The starting design was an antibody Fv, a heavy and a light variable domain, and it had no well-defined seat on its target, the addiction module toxin RelE from Actinopolyspora. All structures and binding effects here were computed, and none should be taken as a laboratory measurement.

Target sequence: MGRYFLRWGDVAEDAYKKLPGTQQRAVDKRMAQLAENPKDGSSYDPTTDRWTTTADSGSIMIVFALHDNTLRITILRLV

Starting design, numbered sequentially along each chain: VH: QVQLVQSGAEVKKPGSSVKVSCKASGGSFRRSAIGWVRQAPGQGLEWMGVIAIIYDVTDYPQRFQGRVTITADESTATAYMELRSLRSDDTAVYYCARALSDLNTPPTFAYWGQGTLVTVSS VL: DIQMTQSPSSLSASVGDRVTITCRASDMIDNDLNWYQHKPGEAPKLLIYSTSKLHTGVPSRFSGSGSGTDFTLTINNLQPEDFATYYCQQYYTNPLSFGGGTKVEIK

Structure prediction before any mutation:
């Protein structure tokens, strides 16, 4: 059972839709983990106030913002 | 095209439970969010809760916490809302709704079921 | 929790009129606001999302504006099919919440 609601920025959503299905499924698995515990397996950059994690064995980098007081995660980029 | 078809009307006694189903077709059920909204006679729309299916995330307003459970069955593309310990003021039309985007949580609900009347009376 | 206050609760208007409905949030919600139309015996319909984005198939006579805490739905050139109850809904924070509704009636 996850605790956070995820919101996709337009850039990130467009990037996701262009991924092959196998990579989409890897991202889906990581998103479910983020919804449960966004800080686990993630790195924080205090200068940008952004979090980074990876999916698909490191081949996809996920940049997100974390809003603990409203229990929201915003997916900003997939690299 | 996305369609949501809900189970039929129910008449219930106070203290019992009701479980309303919402069968989805079209679009990606797994990647969607399904919300539940009710409208009591003479009242406005009221949130009951939401599930983001692929992430298994649910959220309920505090007044329904402990009384409502929202679930989904991916194999049948069906969402469920169970409301327990029914009272007469739970009489309402209950709607399921699906988010505009397959990836969009929190939800902007673009697709709605036809509604299910639940009447709670002794 | 964020309370959504709609104004007016009801109004009477004629075909062809310009109608303005307001919605105020009890705290900042940025642009995370949707508008729905609801007619008796029918399911609600999404009109506008993200404050001002028109949902597919919604006539261009509907528009939304605002930011932060104060939001407006405008219906230009009111048509017979527009007589309904309109609801705002925020999705900035959980729990989600609706305004109390604005009933638009034929004069």
């Amino acid at each position: 059972m996850g605790r956070y609601f995820l919101r996709w920025g337009d850039v990130a959503e467009d990037a996701y839709k262009k991924l092959p299905g196998t990579q989409q499924r890897a991202v889906d698995k990581r998103m479910a983990q983020l919804a449960e515990n966004p800080k686990d397996g993630s790195s924080y950059d205090p200068t940008t106030d952004r979090w980074t994690t990876t999916a698909d064995s490191g081949s996809i980098m996920i940049v997100f913002a974390l809003h603990d007081n409203t229990l929201r995660i915003t997916i900003l980029r997939l690299v | 095209q996305v369609q949501l078809v809900q189970s039929g009307a129910e008449v219930k006694k106070p203290g019992s439970s009701v479980k309303v189903s919402c069968k989805a077709s079209g679009g990606s059920f797994r990647r969607s969010a399904i919300g539940w909204v009710r409208q009591a006679p003479g009242q406005g729309l009221e949130w009951m809760g939401v599930i983001a299916i692929i992430y298994d995330v649910t959220d309920y307003p505090q007044r329904f916490q402990g009384r409502v459970t929202i679930t989904a069955d991916e194999s049948t593309a069906t969402a469920y809302m169970e409301l327990r310990s029914l009272r007469s003021d739970d009489t309402a039309v209950y709607y399921c709704a699906r988010a505009l985007s397959d990836l969009n949580t929190p939800p902007t609900f673009a697709y709605w079921g036809q509604g299910t009347l639940v009447t709670v009376s002794s | 929790d964020i309370q959504m206050t709609q104004s007016p609760s009801s109004l009477s208007a004629s075909v062809g009129d310009r109608v303005t409905i307001t919605c105020r949030a009890s705290d900042m919600i940025d642009n995370d606001l949707n508008w729905y139309q609801h007619k008796p015996g029918e399911a609600p319909k999404l009109l506008i999302y993200s404050t001002s984005k028109l949902h597919t198939g919604v006539p261009s006579r509907f528009s939304g504006s605002g930011s932060g805490t104060d939001f407006t739905l405008t219906i230009n050139n009111l048509q017979p099919e527009d007589f309904a109850t309109y609801y705002c809904q925020q999705y900035y924070t959980n729990p989600l919440s609706f305004g109390g509704g604005t009933k638009v009636e034929i004069k």

The first candidate was heavy p.Tyr55Val in CDR-H2, and honestly, it looked like a step backward in predicted binding. A large aromatic side chain became a small branched one, but neither version docked convincingly, so no contact explained the loss.

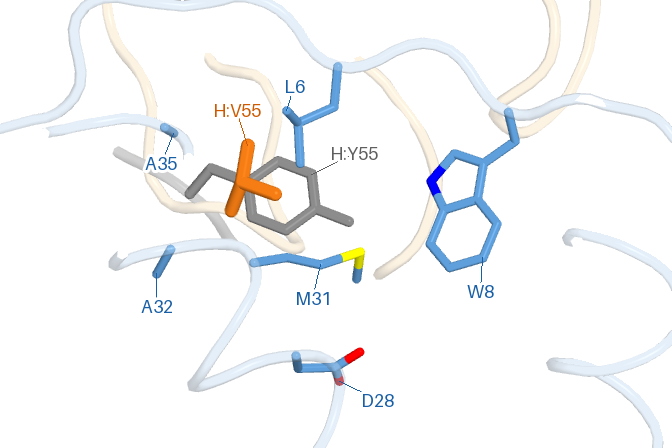
Heavy p.Tyr55Val near target Leu6, Trp8, Asp28 and Met31, with the old side chain gray, the new one orange and target residues blue. Here and below, any dashes link polar atoms that lie close in one sampled model; the text goes by what most predictions agree on, which may be fewer bonds.

What was modeled next was heavy p.Tyr55Arg, and it appeared to impair binding. This put a flexible, positive side chain in place of the ring, and the pose stayed uncertain.

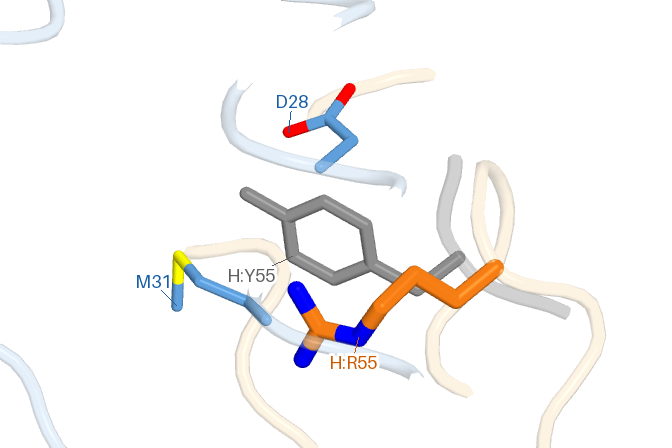
Heavy p.Tyr55Arg with target Asp28 and Met31, the old binder laid onto the new pose.

Given heavy p.Val57Gln, also in CDR-H2, the model expected essentially unaltered binding. The longer, polar side chain did not settle the pose, and the starting design remained the current lead.

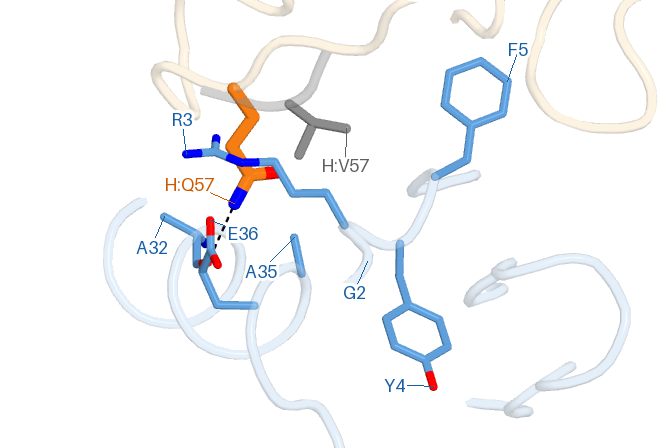
Heavy p.Val57Gln with target Arg3, Tyr4, Phe5 and their neighbors.

Predicted affinity after heavy p.Val50Asn, heavy p.Leu103Gly and light p.Tyr91Trp was reduced. Hydrophobic side chains left CDR-H2 and CDR-H3 while CDR-L3 gained bulk, with no reliable interface to show which mattered.

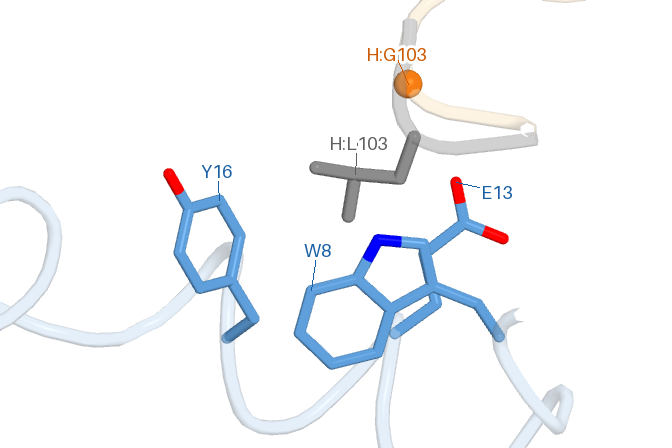
Heavy p.Leu103Gly with target Trp8, Glu13 and Tyr16.

The candidate with heavy p.Val50Tyr, p.Tyr55Glu and p.Thr58Ser looked like a setback in the model. CDR-H2 gained a ring at one position and traded one for an acid at another, still without a definite placement.

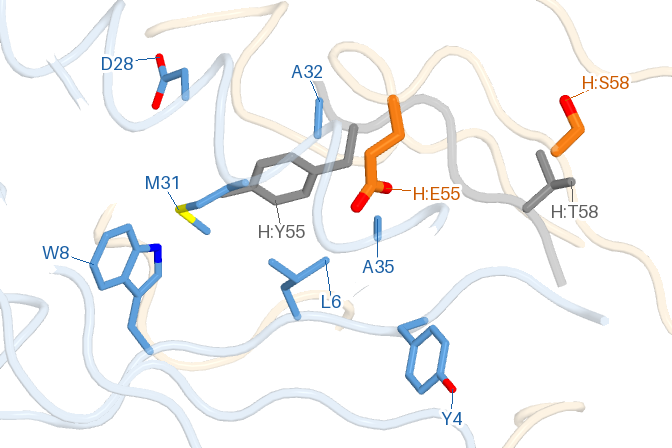
Heavy p.Tyr55Glu and p.Thr58Ser near target Leu6, Trp8, Asp28 and Met31.

Modeled together, heavy p.Tyr55Phe, p.Leu103Ser and p.Thr105Asn with light p.Tyr92Phe appeared to weaken binding. Both tyrosines lost their hydroxyls and CDR-H3 became more polar, but the docking was too uncertain to interpret.

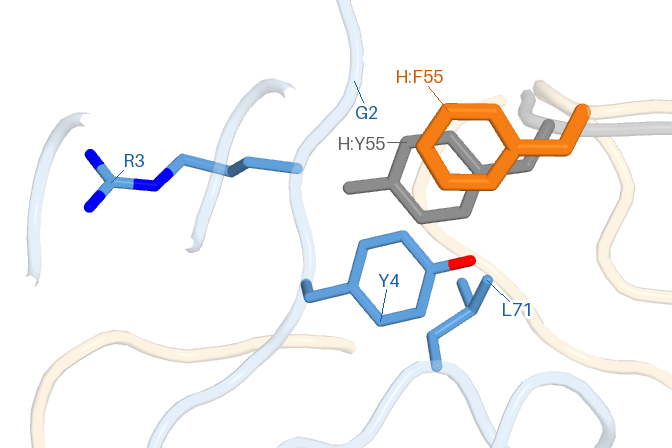
Heavy p.Tyr55Phe with target Gly2, Arg3, Tyr4 and Leu71, the old binder laid onto the new pose.

Given heavy p.Tyr55Phe, p.Leu103Ser and p.Pro106Val with light p.Asp30Ser, the model expected diminished binding. Losing proline can loosen CDR-H3, and CDR-L1 gave up a charge, though no dependable contacts supported either explanation.

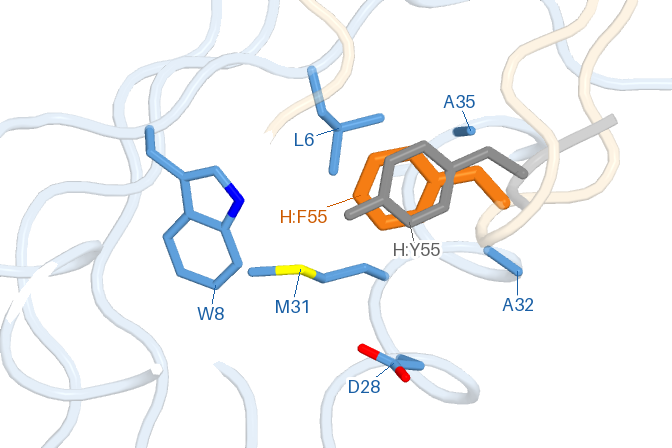
Heavy p.Tyr55Phe near target Leu6, Trp8, Asp28 and Met31.

Computed affinity after heavy p.Tyr55Trp was lower. The pose was again unresolved, but a larger ring had not served in place of tyrosine.

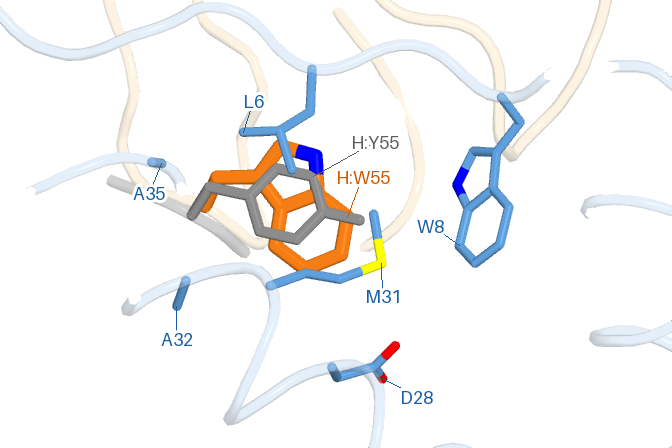
Heavy p.Tyr55Trp near target Leu6, Trp8, Met31 and Ala32.

Honestly, heavy p.Ser101Tyr looked like a step backward for predicted binding. The added aromatic bulk in CDR-H3 produced no trustworthy pose.

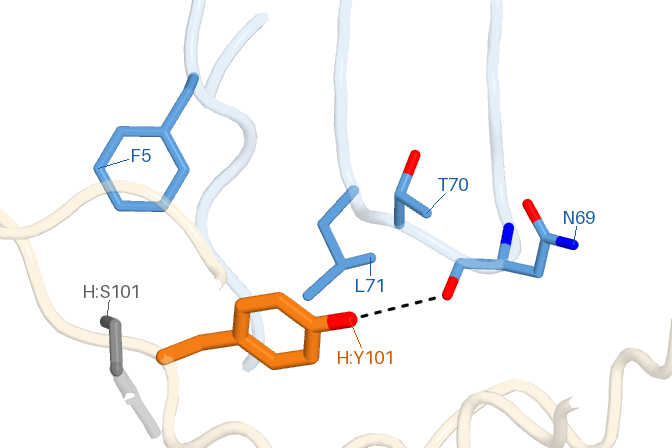
Heavy p.Ser101Tyr with target Phe5, Asn69, Thr70 and Leu71, the old binder laid onto the new pose.

What was modeled next was heavy p.Asp59Glu, p.Ser101Thr and p.Leu103Val with light p.Tyr92Val, and the set appeared to impair binding. The heavy mutations were conservative and the light one removed a ring. With placement unresolved, the cause was unclear, and the starting design stayed in front.

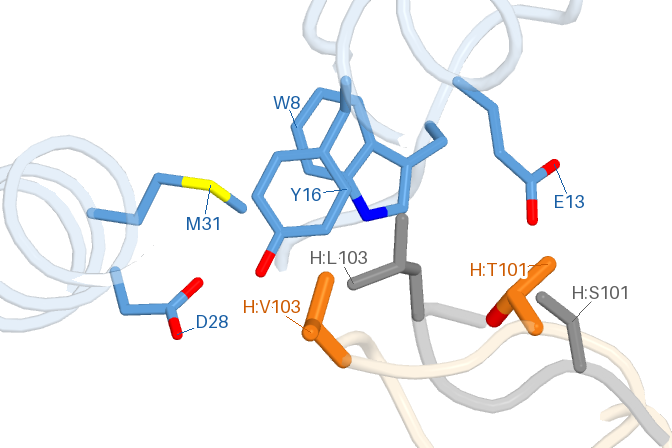
Heavy p.Leu103Val and p.Ser101Thr near target Trp8, Glu13 and Tyr16.

Given light p.Tyr91Asp in CDR-L3, the model expected greatly improved binding. Where the tyrosine version had no clear pose, light Asp91 formed a salt bridge with target Arg7 and hydrogen-bonded to it through its own backbone. A short acid suits this positively charged strand residue and plausibly helped fix the orientation. In the resulting complex, CDR-H3 lay against target Arg7, Trp8 and the helix bearing Glu13 and Tyr16. This candidate became the current lead.

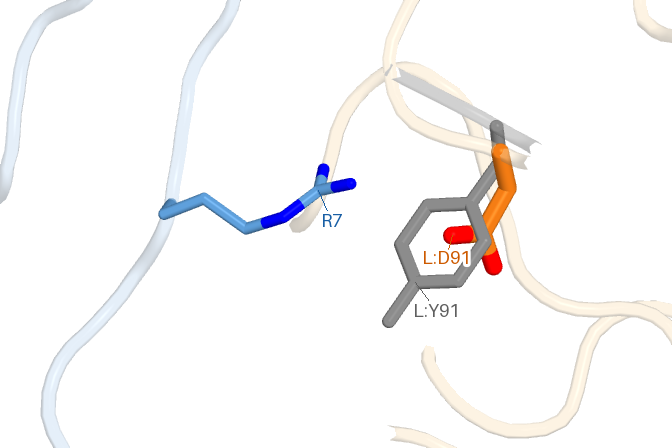
Light p.Tyr91Asp with target Arg7, the old binder laid onto the new pose.

Predicted affinity after heavy p.Leu103Phe, heavy p.Asn104Glu and light p.Tyr92Ala was sharply reduced. Heavy Phe103 kept leucine's packing against target Trp8, Glu13 and Tyr16 and reached Lys17, but lost the backbone hydrogen bond to Trp8. Heavy Asn104 had rested against target Arg7 and bonded to the Trp8 backbone, whereas glutamate held nothing steadily. Light Ala92 only grazed target Arg72, which tyrosine had both leaned on and bonded through its backbone. The pose shifted, and the backbones of heavy Thr105 and Pro106 let go of target Arg7. Gains elsewhere apparently could not offset this looser grip on the strand.

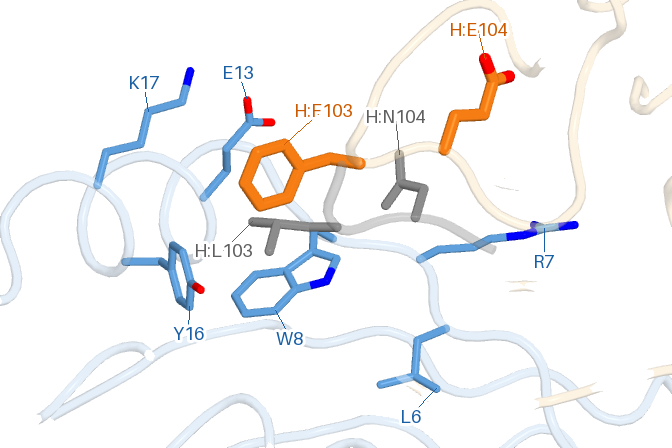
Heavy p.Leu103Phe and p.Asn104Glu with target Arg7, Trp8, Glu13, Tyr16 and Lys17.

The candidate with heavy p.Arg31Trp, p.Ile54His and p.Leu103Lys plus light p.Asn94Val looked like a step down in predicted binding. In CDR-H1, heavy Arg31 had hydrogen-bonded to target Tyr16 and paired with Asp28, while tryptophan merely rested on Asp28. Heavy His54 lost isoleucine's contact with that same aspartate. Heavy Lys103 still lay against target Trp8 and Tyr16 but dropped the Glu13 contact and the backbone bond, and light residue 94 moved from target Phe5 to Met1. A weaker hold around Asp28 may have contributed, though no mutation was isolated.

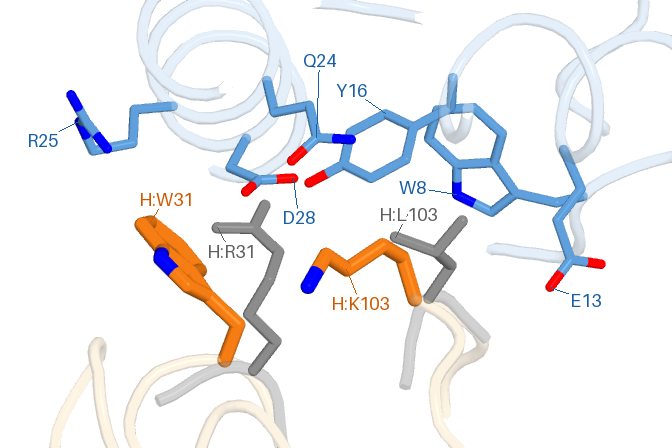
Heavy p.Leu103Lys and p.Arg31Trp with target Trp8, Glu13, Tyr16 and Asp28.

Modeled together, heavy p.Leu103Ile and p.Asn104Ser with light p.Asp91Glu and p.Tyr92Leu appeared to impair binding severely. Heavy Ile103 packed much as leucine had but lacked the backbone bond to target Trp8. Heavy Ser104 kept its own bond to Trp8 but no longer lay against Arg7. Light Glu91, despite the same charge, gave up the Arg7 salt bridge for a backbone bond to target Arg72. Light Leu92 kept its backbone bond to Arg72 but packed against target Thr70 instead. Heavy Thr105 and Pro106 also lost Arg7, so the broad release of that residue seemed a likely cause.

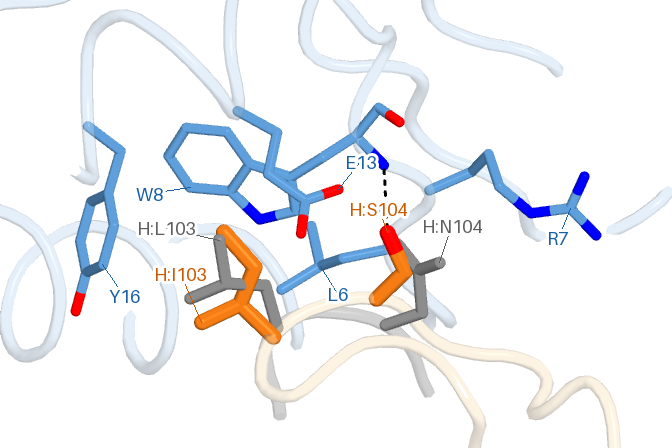
Heavy p.Leu103Ile and p.Asn104Ser with target Leu6, Arg7, Trp8, Glu13 and Tyr16.

Given heavy p.Ile54Val with light p.Tyr92Leu and p.Asn94Val, the model expected improved binding. Heavy Val54 stayed against target Asp28. Light Val94 replaced asparagine against target Phe5, a natural partner for a nonpolar side chain, while light Leu92 gave up tyrosine's hold on Arg72 and only brushed the strands. The gain may have come from salt bridges that appeared elsewhere: heavy Arg30 with target Asp28, heavy Asp59 with target Arg3, and light Asp32 with target Arg72. All three mutations were carried into the current lead.

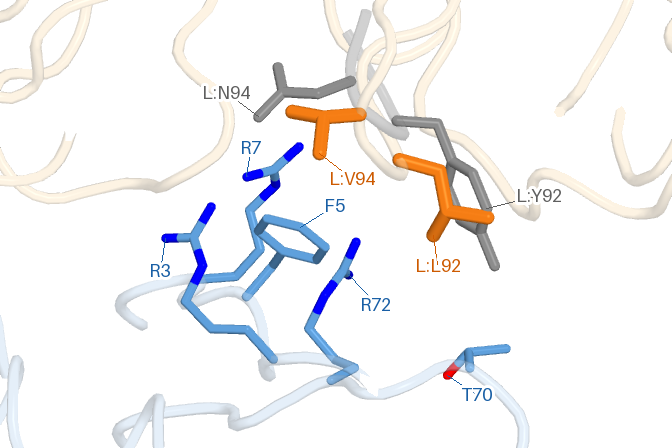
Light p.Tyr92Leu and p.Asn94Val with target Arg3, Phe5, Arg7, Thr70 and Arg72.

Computed affinity after heavy p.Tyr55Phe, heavy p.Asn104Ser and light p.Val94Asn was much reduced. Heavy Tyr55 had nestled against target Leu6, Asp28 and Met31 and hydrogen-bonded to Trp8. Phenylalanine, lacking the hydroxyl, lost that bond and touched only Leu6 and Ala32. Heavy Ser104 exchanged asparagine's Arg7 packing and Trp8 bond for hydrogen bonds to target Arg7 and the Leu6 backbone, and light Asn94 still met target Phe5. Heavy Arg31 gained bonds to target Tyr16 and Asp28, but heavy Asp59 lost target Arg3. The hydrogen bonds to Trp8 may have been the costlier loss.

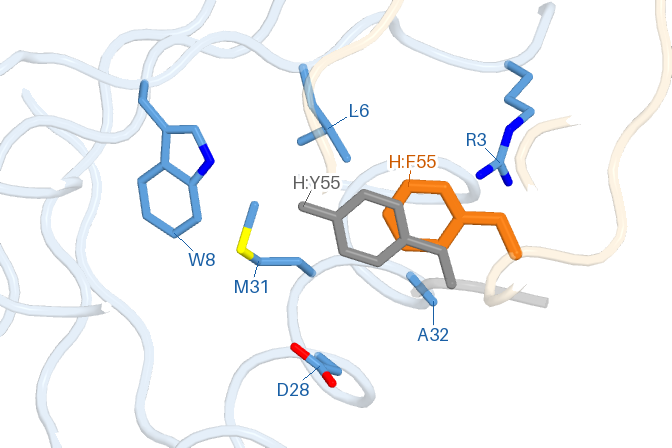
Heavy p.Tyr55Phe with target Leu6, Trp8, Asp28, Met31 and Ala32.

Honestly, heavy p.Arg31Leu and p.Ser101Arg with light p.Leu92Tyr and p.Thr93Glu looked like an improvement in predicted binding. Heavy Ser101 had hardly reached target Glu13, whereas arginine formed salt bridges with Asp10 and Glu13 and bonded to the Trp8 backbone. Its length and charge suited that acidic patch, though its share of the gain was not isolated. Heavy Leu31 kept the packing on target Tyr16, and heavy Arg30 added hydrogen bonds to Tyr16 and Gln24. Light Tyr92 recovered its hold on target Arg72, and light Glu93 lay against Phe5, which threonine had only skimmed. In exchange, light Asp91 lost target Arg7, light Asp32 lost Arg72, and heavy Asp102 came close to the like-charged target Glu13. This candidate became the current lead.

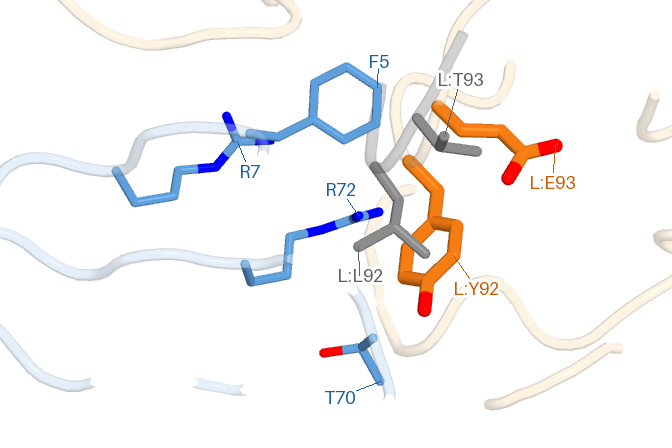
Light p.Leu92Tyr and p.Thr93Glu with target Phe5, Arg7, Thr70 and Arg72.

What was modeled next was heavy p.Tyr55Phe, p.Asp102Arg, p.Thr105Gly and p.Pro106Val, and the set appeared to impair binding drastically. The complex no longer had a reliable pose. In the current lead, heavy Tyr55 had bonded to target Trp8, Asp102 had paired with target Lys17, Thr105 had bonded to the target Leu6 backbone, and Pro106 had rested on target Phe5. Reversing a charge beside a lysine, removing a hydroxyl and loosening CDR-H3 could each have contributed.

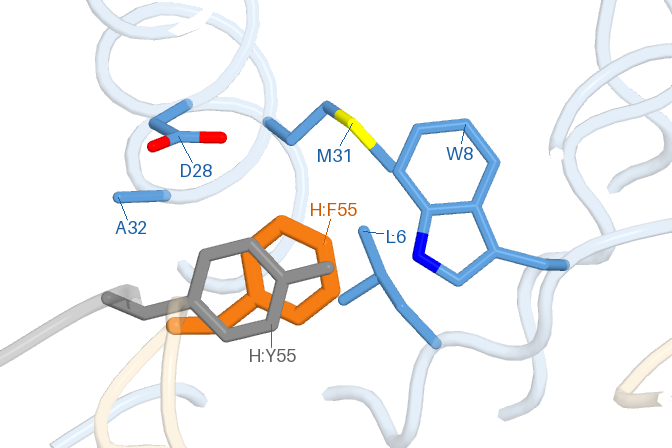
Heavy p.Tyr55Phe near target Leu6, Trp8, Asp28, Met31 and Ala32.

The best design overall carried heavy p.Arg31Leu, p.Ile54Val and p.Ser101Arg with light p.Tyr91Asp, p.Thr93Glu and p.Asn94Val, light residue 92 having returned to tyrosine. It had a well-defined modeled interface and was predicted to bind far better than the start.

Its sequence was: VH: QVQLVQSGAEVKKPGSSVKVSCKASGGSFRLSAIGWVRQAPGQGLEWMGVIAIVYDVTDYPQRFQGRVTITADESTATAYMELRSLRSDDTAVYYCARALRDLNTPPTFAYWGQGTLVTVSS VL: DIQMTQSPSSLSASVGDRVTITCRASDMIDNDLNWYQHKPGEAPKLLIYSTSKLHTGVPSRFSGSGSGTDFTLTINNLQPEDFATYYCQQDYEVPLSFGGGTKVEIK

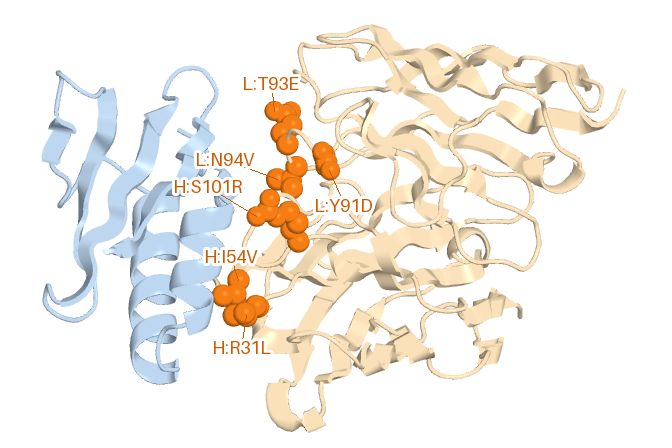
The whole final complex, with the target pale blue, the binder pale orange and side chains that differ from the start as orange spheres.

The predictions favored a binder that gripped the target strand from Phe5 to Trp8 and complemented the charges on the nearby helices. In CDR-H3, that meant a long positive side chain at heavy 101 for target Asp10 and Glu13, an acid at 102 for Lys17, and leucine at 103 against Trp8 and Tyr16. Heavy Asn104 and Thr105 supplied hydrogen bonds to the strand's backbone, and Pro106 covered target Phe5. Heavy 55 favored tyrosine, with a ring for target Leu6 and Met31 and a hydroxyl for Trp8. Around these, heavy Arg30 and Asp59 matched target Asp28 and Arg3, while aliphatic residues at heavy 31 and 54 met target Tyr16 and Asp28.

On the light chain, the predictions favored Tyr92 against target Arg72 and packing on target Phe5 from residues 93 and 94. Light Asp91 was the only mutation to improve predicted binding on its own, although its Arg7 salt bridge did not survive in the best design. The changes to avoid were replacing heavy Tyr55, Leu103 or Asn104, since every candidate that did so fared worse, with the caveat that the latter two were only ever changed alongside other mutations.